Designing a nanobody against Geoglobus Pcc1

The target, transcription factor Pcc1 from Geoglobus: MRAKIEISGKKDWLRILKEIFVEKPEDRRSRAKVYLTDEKFVIEIIADDLIALRASVNSYLRLIRACIGTLEVIENG

The starting nanobody: QVQLVESGGGLVQVGGSLRLSCVVSGSVSGVILMGWYRQAPGKRREMVADIFPNGYIIYAGSVKGRFTISRDNAKKTSYLQMNNVKPEDTGVYYCRLLSDDSYWGQGTQVTVSS

Structure prediction before any mutation:
């Protein structure tokens, strides 16, 4: 099963997202590829089943939320 | 259950240094970040530094170059090294741990005197 997460936004923020993301040693039931394009931060996920896919997607979204939350606090403060 | 205990606060002279510690007790899974926040009298609590699982660090602009966050995973401890302190650094410093929930310490007072 496959999922793709694409984040558009400020280039500086996308670069920070890329720096924070480390391919976690698995989850042997899923794999991810992380990269930047000129306009997007991209995560491509391949998982054995829906349970593994949901867990992987949720884990990455939590890290993205934490990073963006920190950056928003800095920008607004 | 999960508790965060800060230590190392106190009086420090302008231009001086102070090291804060935060010890995590209890079991926490899925830690996303650890951080330090501060609150001056009459002001909102503001972010000082966050450290992410891979060691990437984000600092508030007001402390960048002067403060250093670090952690010791074996001791479940986070540190904030405060160098070249200024009067605006005065406040209560809180340790934070983010997982599924956000956990806060009780705070430690830092007072910068001239």
């Amino acid at each position: 099963m496959r999922a793709k997460i694409e984040i558009s936004g400020k280039k500086d923020w996308l670069r920070i997202l890329k720096e924070i993301f480390v391919e976690k040693p698995e989850d042997r039931r899923s794999r991810a590829k992380v990269y930047l394009t000129d306009e997007k931060f991209v995560i491509e996920i391949i998982a054995d089943d829906l349970i593994a896919l949901r867990a992987s997607v949720n884990s990455y979204l939590r890290l993205i939320r934490a990073c963006i939350g920190t950056l928003e606090v800095i920008e607004n403060g | 259950q999960v508790q965060l205990v800060e230590s190392g606060g106190g009086l420090v002279q302008v231009g001086g240094s102070l090291r804060l510690s935060c010890v995590v007790s209890g079991s926490v899974s899925g830690v996303i970040l650890m951080g330090w926040y501060r609150q001056a009298p009459g002001k909102r609590r503001e972010m000082v530094a966050d450290i992410f699982p891979n060691g990437y660090i984000i600092y508030a602009g007001s402390v960048k170059g002067r403060f250093t966050i670090s952690r010791d995973n074996a001791k479940k401890t986070s540190y904030l090294q405060m160098n070249n302190v200024k009067p605006e650094d005065t406040g209560v410093y809180y340790c934070r741990l983010l997982s599924d929930d956000s956990y806060w310490g009780q705070g430690t007072q830092v007072t910068v005197s001239s």

The site is a mostly helical, largely hydrophobic surface, running across target Ile16, Ile20, Leu63, Ala66, Cys67, Leu71 and Ile74, with polar groups at Glu19, Arg62 and Thr70. The nanobody starts out covering it mainly with its CDR2 loop. Every structure and outcome here is computed, and none has been measured.

Residues are numbered sequentially along each chain, not by an antibody scheme. Each step substitutes residues in the nanobody and is compared with the best design so far.

What does Ile57Pro do, at a CDR2 position with no steady target contact? The calculation strongly favors it, and it is carried forward. Proline makes no steady contact either, but binder Met47 gains target Val73 while binder Tyr56 loses target Ile16. The benefit may be indirect, with proline stiffening the backbone between two contact residues.

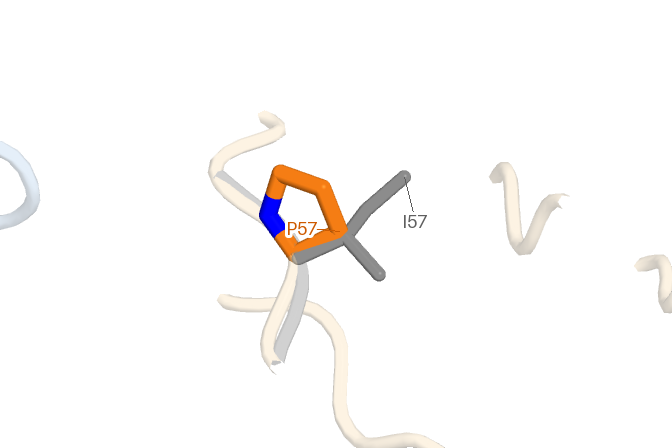
Ile57Pro, with no target residue near enough to draw; close-ups show old side chains in gray, new ones in orange and target residues in blue. These views use one predicted model apiece and draw its polar contacts as dashes; the text goes by what most predictions agree on, which may be fewer bonds.

How do Asp50Val, Phe52Leu and Pro53Asn fare together? Asp50 hydrogen-bonds to target Thr70, Phe52 lies against target Ile20, Leu63, Ala66 and Cys67, and Pro53 touches Leu63. The trio is expected to hurt badly, and no reliable binding arrangement emerges. A hydrogen bond, an aromatic ring and a rigid proline go at once, so the blame cannot be assigned.

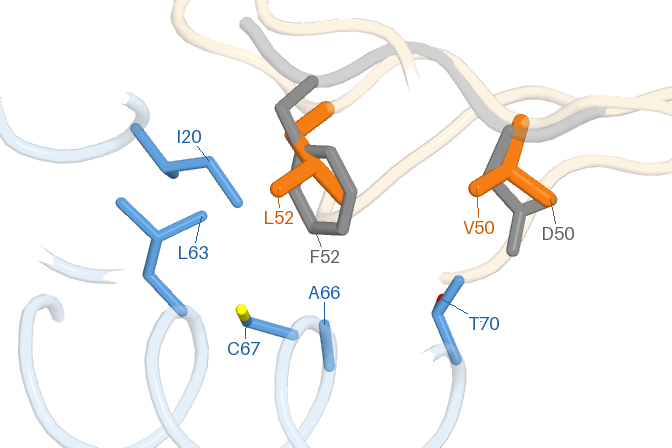
Phe52Leu and Asp50Val, overlaid on the earlier pose by target Ile20, Leu63 and Thr70.

What about Phe52Ile, Pro53Ala and Asp100Pro? The first two positions share target Leu63, and Asp100 in CDR3 forms a salt bridge with target Arg62. This set is heavily disfavored. The nanobody binds in a different pose, where Ile52 reaches only target Leu63 and Ala66, Ala53 grazes Thr70 and Pro100 meets Ile16. Reduced hydrophobic coverage and the lost charge pair may both contribute.

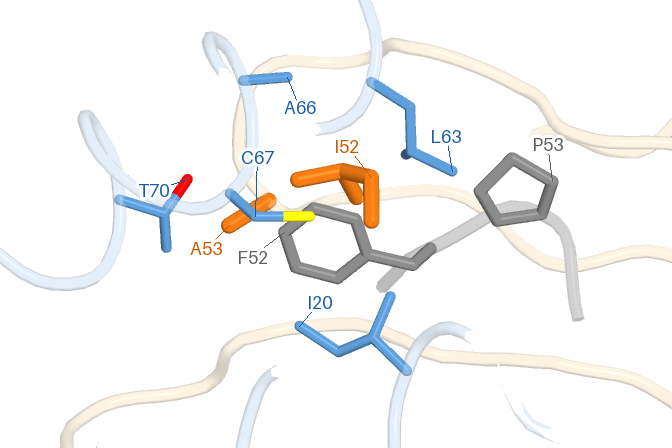
Phe52Ile and Pro53Ala with target Ile20, Leu63, Ala66, Cys67 and Thr70.

What happens with Asn54Phe alone? Asn54 hydrogen-bonds to the backbone of target Glu19 and Ile20 and also rests against Ile20. The calculation strongly disfavors the substitution and cannot place the binder with confidence. A phenyl ring has no way to make those hydrogen bonds, which probably explains the loss.

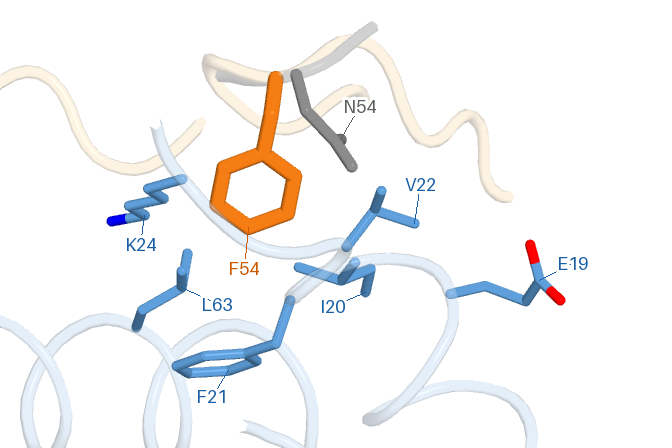
Asn54Phe, overlaid on the earlier pose by target Glu19, Ile20 and Val22.

How does Tyr56His with Tyr59Asn compare? Tyr56 lies on target Glu19 and Ile20, while Tyr59 only brushes target Ile74. The pair is expected to hurt. Both new residues keep the same partners, so the contacts leave the result unexplained, though histidine's smaller, more polar ring may cover Ile20 less well.

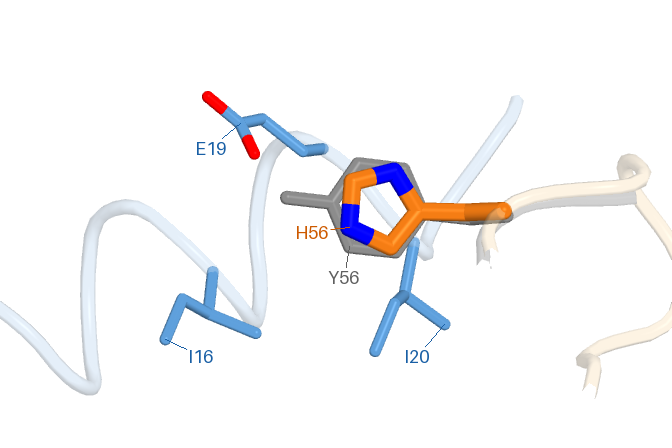
Tyr56His with target Ile16, Glu19 and Ile20.

What follows from Pro53Ile and Asn54Asp, which replace a contact with target Leu63 and the hydrogen bonds to the target backbone? They are disfavored by a wide margin, leaving no dependable pose. Aspartate lacks asparagine's hydrogen-bond donor and isoleucine may reshape the loop, but this step cannot separate the two.

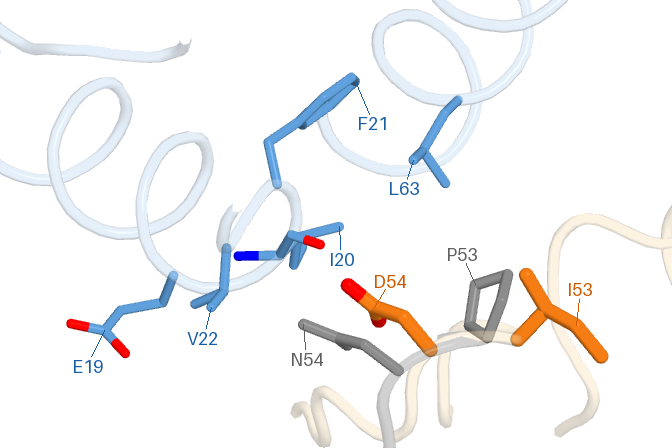
Asn54Asp and Pro53Ile, overlaid on the earlier pose by target Glu19, Ile20 and Leu63.

Where do Asp50Glu and Phe52Ile lead? Asp50 bonds to target Thr70, and Phe52 spans the neighboring hydrophobic patch. A large setback is predicted, with the binder's position uncertain. Glutamate keeps the charge but adds length, and isoleucine lacks the broad ring. Every variant so far without Phe52 has fared poorly, though always alongside other substitutions.

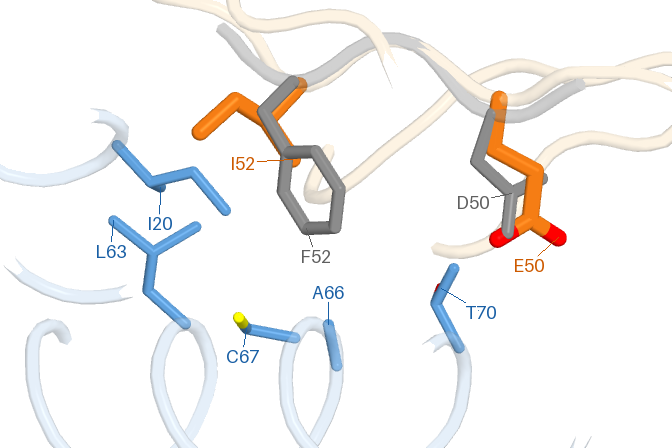
Phe52Ile and Asp50Glu, overlaid on the earlier pose by target Ile20, Cys67 and Thr70.

What is the effect of Ile32Val and Asp50Ser? Ile32 in CDR1 leans on target Arg62 and Leu63, and Asp50 again starts at target Thr70. Together they are expected to hurt a great deal, and the model settles on no clear pose. Both side chains become shorter and may fall short of their partners.

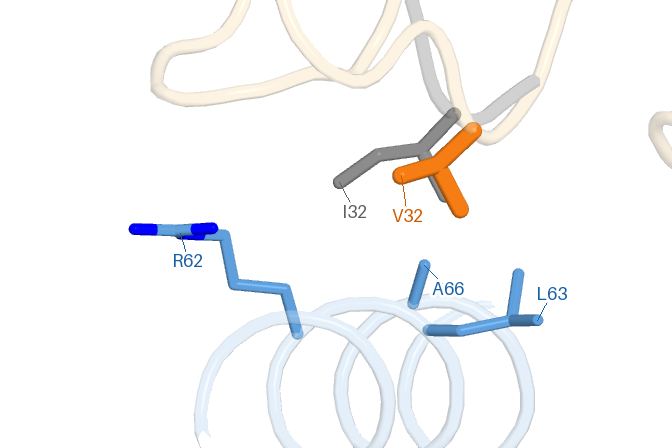
Ile32Val with target Arg62, Leu63 and Ala66.

How do Pro53Ser, Tyr56Arg and Leu98Val turn out? The old residues touch target Leu63, Glu19 with Ile20, and Ala66, respectively. The calculation strongly disfavors the combination. The pose shifts, with Arg56 on target Ile16 and Ser53 and Val98 making only glancing contacts. Binder Phe52 trades target Leu63 for Thr70, and binder Asp100 gains a backbone hydrogen bond with Arg62, but binder Ile32 and Met47 lose target Arg62 and Ile74. Thinner hydrophobic packing is a plausible cause.

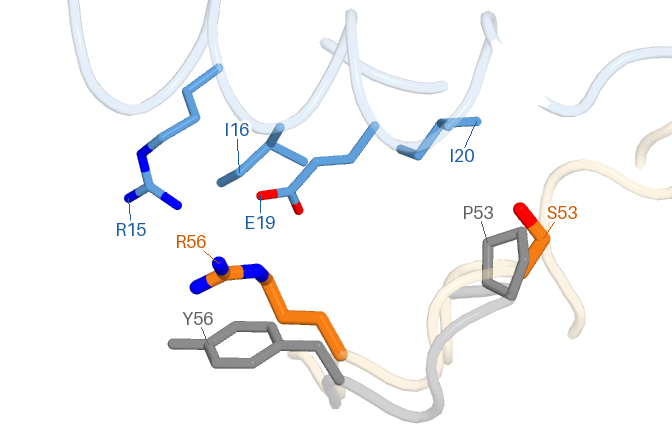
Tyr56Arg and Pro53Ser by target Ile16, Glu19 and Ile20, with the old binder overlaid on the new pose.

What do Ile32Asn and Ile58Asn bring? Ile32 contacts target Arg62 and Leu63, and Ile58 contacts target Thr70 and Leu71. They are expected to hurt severely, and no trustworthy pose is found. A polar amide may suit the hydrophobic surface around Leu71 poorly, although either substitution could be responsible.

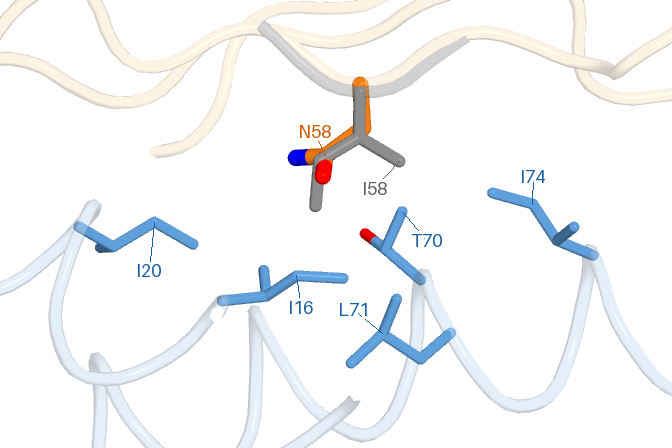
Ile58Asn, overlaid on the earlier pose by target Thr70, Leu71 and Ile74.

And Pro53Leu with Ile58Phe, at the positions touching target Leu63 and target Thr70 and Leu71? This pair is disfavored by the calculation. Phe58 extends to target Ile16, Ile20 and Ile74 as well, and binder Tyr56 regains Ile16, but Leu53 has no steady partner. Binder Met47 loses target Val73, and binder Asp50 no longer packs against Thr70. Wider contact at one position evidently does not guarantee a better design.

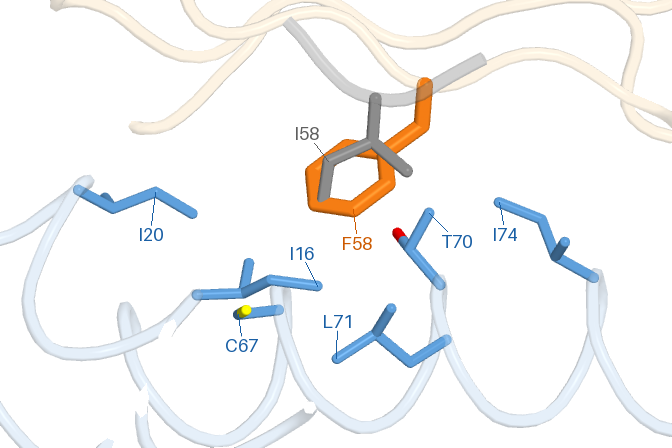
Ile58Phe with target Ile16, Ile20, Thr70, Leu71 and Ile74.

What does Asn54Asp do by itself, where the amide meets the backbone of target Glu19 and Ile20? It is strongly disfavored, and the binder cannot be reliably placed. The two side chains are nearly the same shape, which points to chemistry. Asparagine probably donates hydrogen bonds to backbone carbonyls, whereas aspartate would face them with a negative charge.

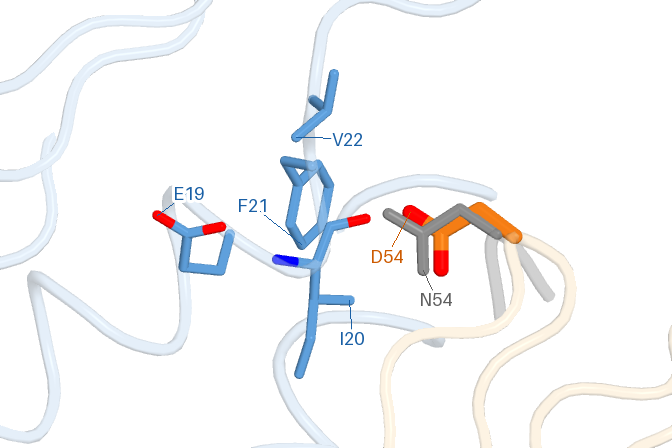
Asn54Asp, overlaid on the earlier pose by target Glu19, Ile20 and Val22.

How does Asn54Val fare against that same stretch of target backbone? It is expected to hurt greatly, again without a convincing pose. Large, charged and small hydrophobic replacements have now each been tested alone, and the feature they all lack is a side-chain hydrogen-bond donor.

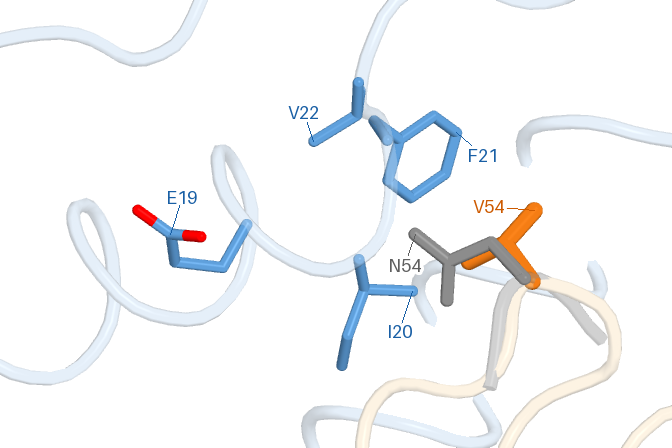
Asn54Val, overlaid on the earlier pose by target Glu19, Ile20 and Val22.

What comes of Leu98Phe and Asp100Tyr in CDR3? Leu98 sits against target Ala66, and Asp100 pairs with target Arg62. The calculation disfavors them sharply and yields no firm pose. Two bulky rings may crowd the helix, and the salt bridge is no longer possible.

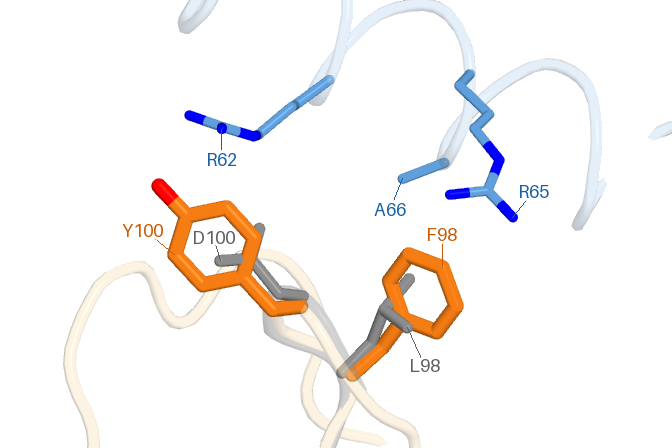
Asp100Tyr and Leu98Phe, overlaid on the earlier pose by target Arg62, Arg65 and Ala66.

What about Ile32Asp with Tyr59Met? Ile32 rests on target Arg62 and Leu63, and Tyr59 is at the fringe of target Ile74. The pair is expected to help and becomes the best design so far. Asp32 forms a salt bridge with Arg62, a likely source of the gain, while Met59 stays marginal. Binder Gly30 adds a backbone hydrogen bond with Arg62, and binder Leu98 and Ser99 engage target Arg65, though binder Phe52 loses Leu63.

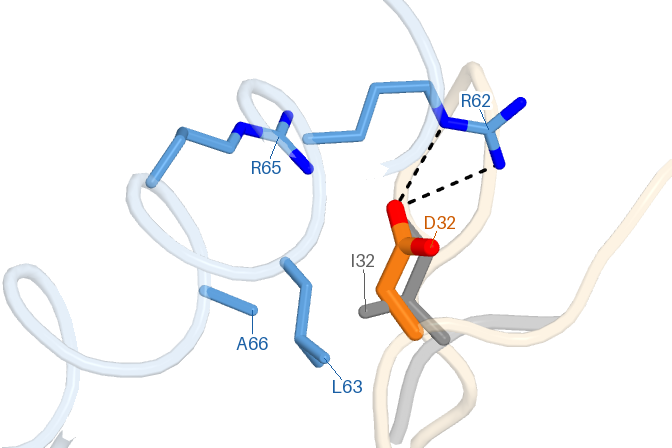
Ile32Asp with target Arg62, Leu63, Arg65 and Ala66.

What if Met59Tyr reverses one of those two, at the position skimming target Ile74? The calculation is essentially indifferent, so Met59 stays. Tyrosine makes the same faint contact. This isolates Ile32Asp as the useful half of the previous step.

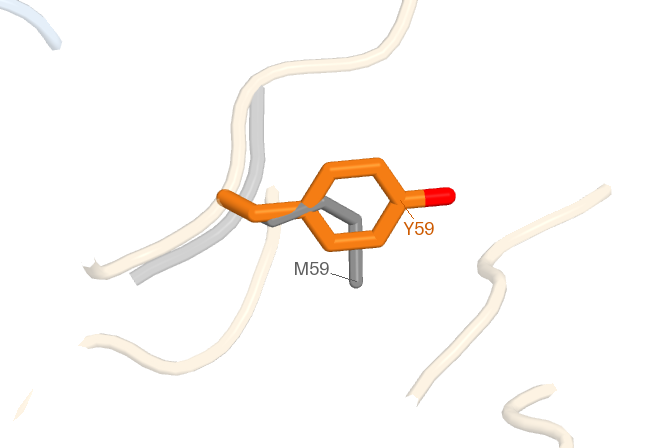
Met59Tyr, with no target residue near enough to draw.

How do Asp50His, Ile58Leu and Met59Tyr combine? Asp50 bonds to target Thr70, Ile58 now touches target Thr70 and Ile74, and Met59 skims Ile74. The calculation favors the set, and all three are carried forward. His50 keeps the Thr70 hydrogen bond and packing, and Leu58 covers target Ile16, Thr70 and Leu71. Binder Leu98 and Ser99 give up their contacts with target Arg65 and, for Leu98, Ala66. Since Met59Tyr was neutral alone, the gain probably comes from a better fit at 50, 58 or both.

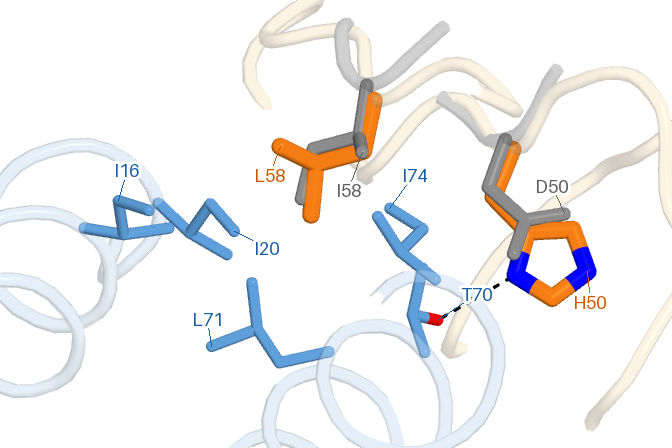
Ile58Leu and Asp50His with target Ile16, Thr70, Leu71 and Ile74.

What do Asp32Ile, Pro53Ile and Pro57Ile do together? Asp32 pairs with target Arg62, Pro53 touches target Leu63, and Pro57 has no steady partner. They are expected to hurt, and none is kept. Ile32 packs against Arg62 and Leu63 without a salt bridge, Ile53 turns to target Val22, and Ile57 stays out of contact. Binder Phe52 and Tyr56 regain target Leu63 and Ile16, while binder Leu33 and Leu58 lose Ala66 and Ile16. Undoing two earlier gains could account for the decline.

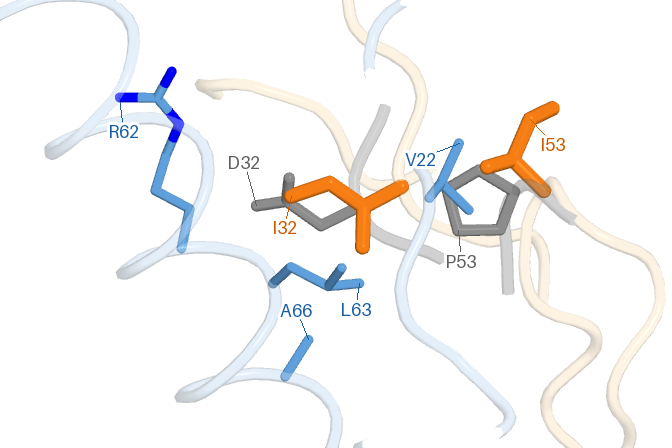
Asp32Ile and Pro53Ile with target Val22, Arg62, Leu63 and Ala66.

The best design overall carries Ile32Asp, Asp50His, Ile57Pro and Ile58Leu. It is strongly favored over the starting nanobody, and its predicted interface is confident.

Its sequence: QVQLVESGGGLVQVGGSLRLSCVVSGSVSGVDLMGWYRQAPGKRREMVAHIFPNGYPLYAGSVKGRFTISRDNAKKTSYLQMNNVKPEDTGVYYCRLLSDDSYWGQGTQVTVSS

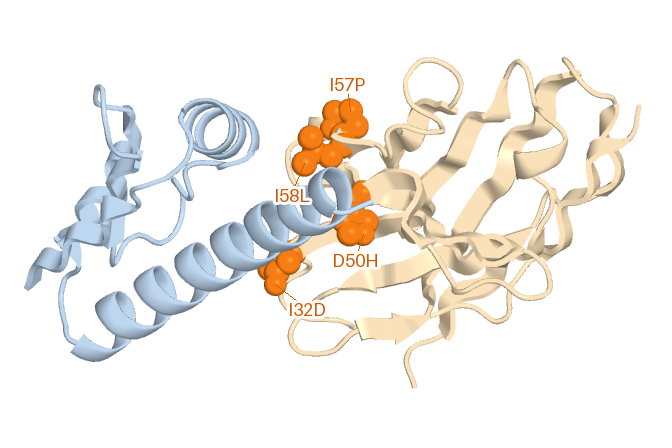
The final complex, with the target in pale blue, the binder in pale orange and side chains that differ from the start as orange spheres.

Against this target, the predictions favor a hydrophobic CDR2 surface held by a few precise polar contacts. Binder Phe52 covers target Ile20, Ala66, Cys67 and Thr70, flanked by Pro53 on target Leu63, Tyr56 on Glu19 and Ile20, and Leu58 on Ile16, Thr70 and Leu71. Binder Leu33 and Met47 extend the packing to target Ala66, Val73 and Ile74. The polar positions call for asparagine at binder 54 to bond to the target backbone, aspartate at 32 to pair with target Arg62, and histidine or aspartate at 50 to bond to target Thr70. Proline is favored at 57 despite making no steady contact, and 59 accepts tyrosine or methionine.

The clearest thing to avoid is replacing Asn54. The predictions also disfavor losing the ring at 52 or the proline at 53, a polar residue at 58, and aromatic residues at 98 and 100, but these are less certain because each was tested only alongside other substitutions.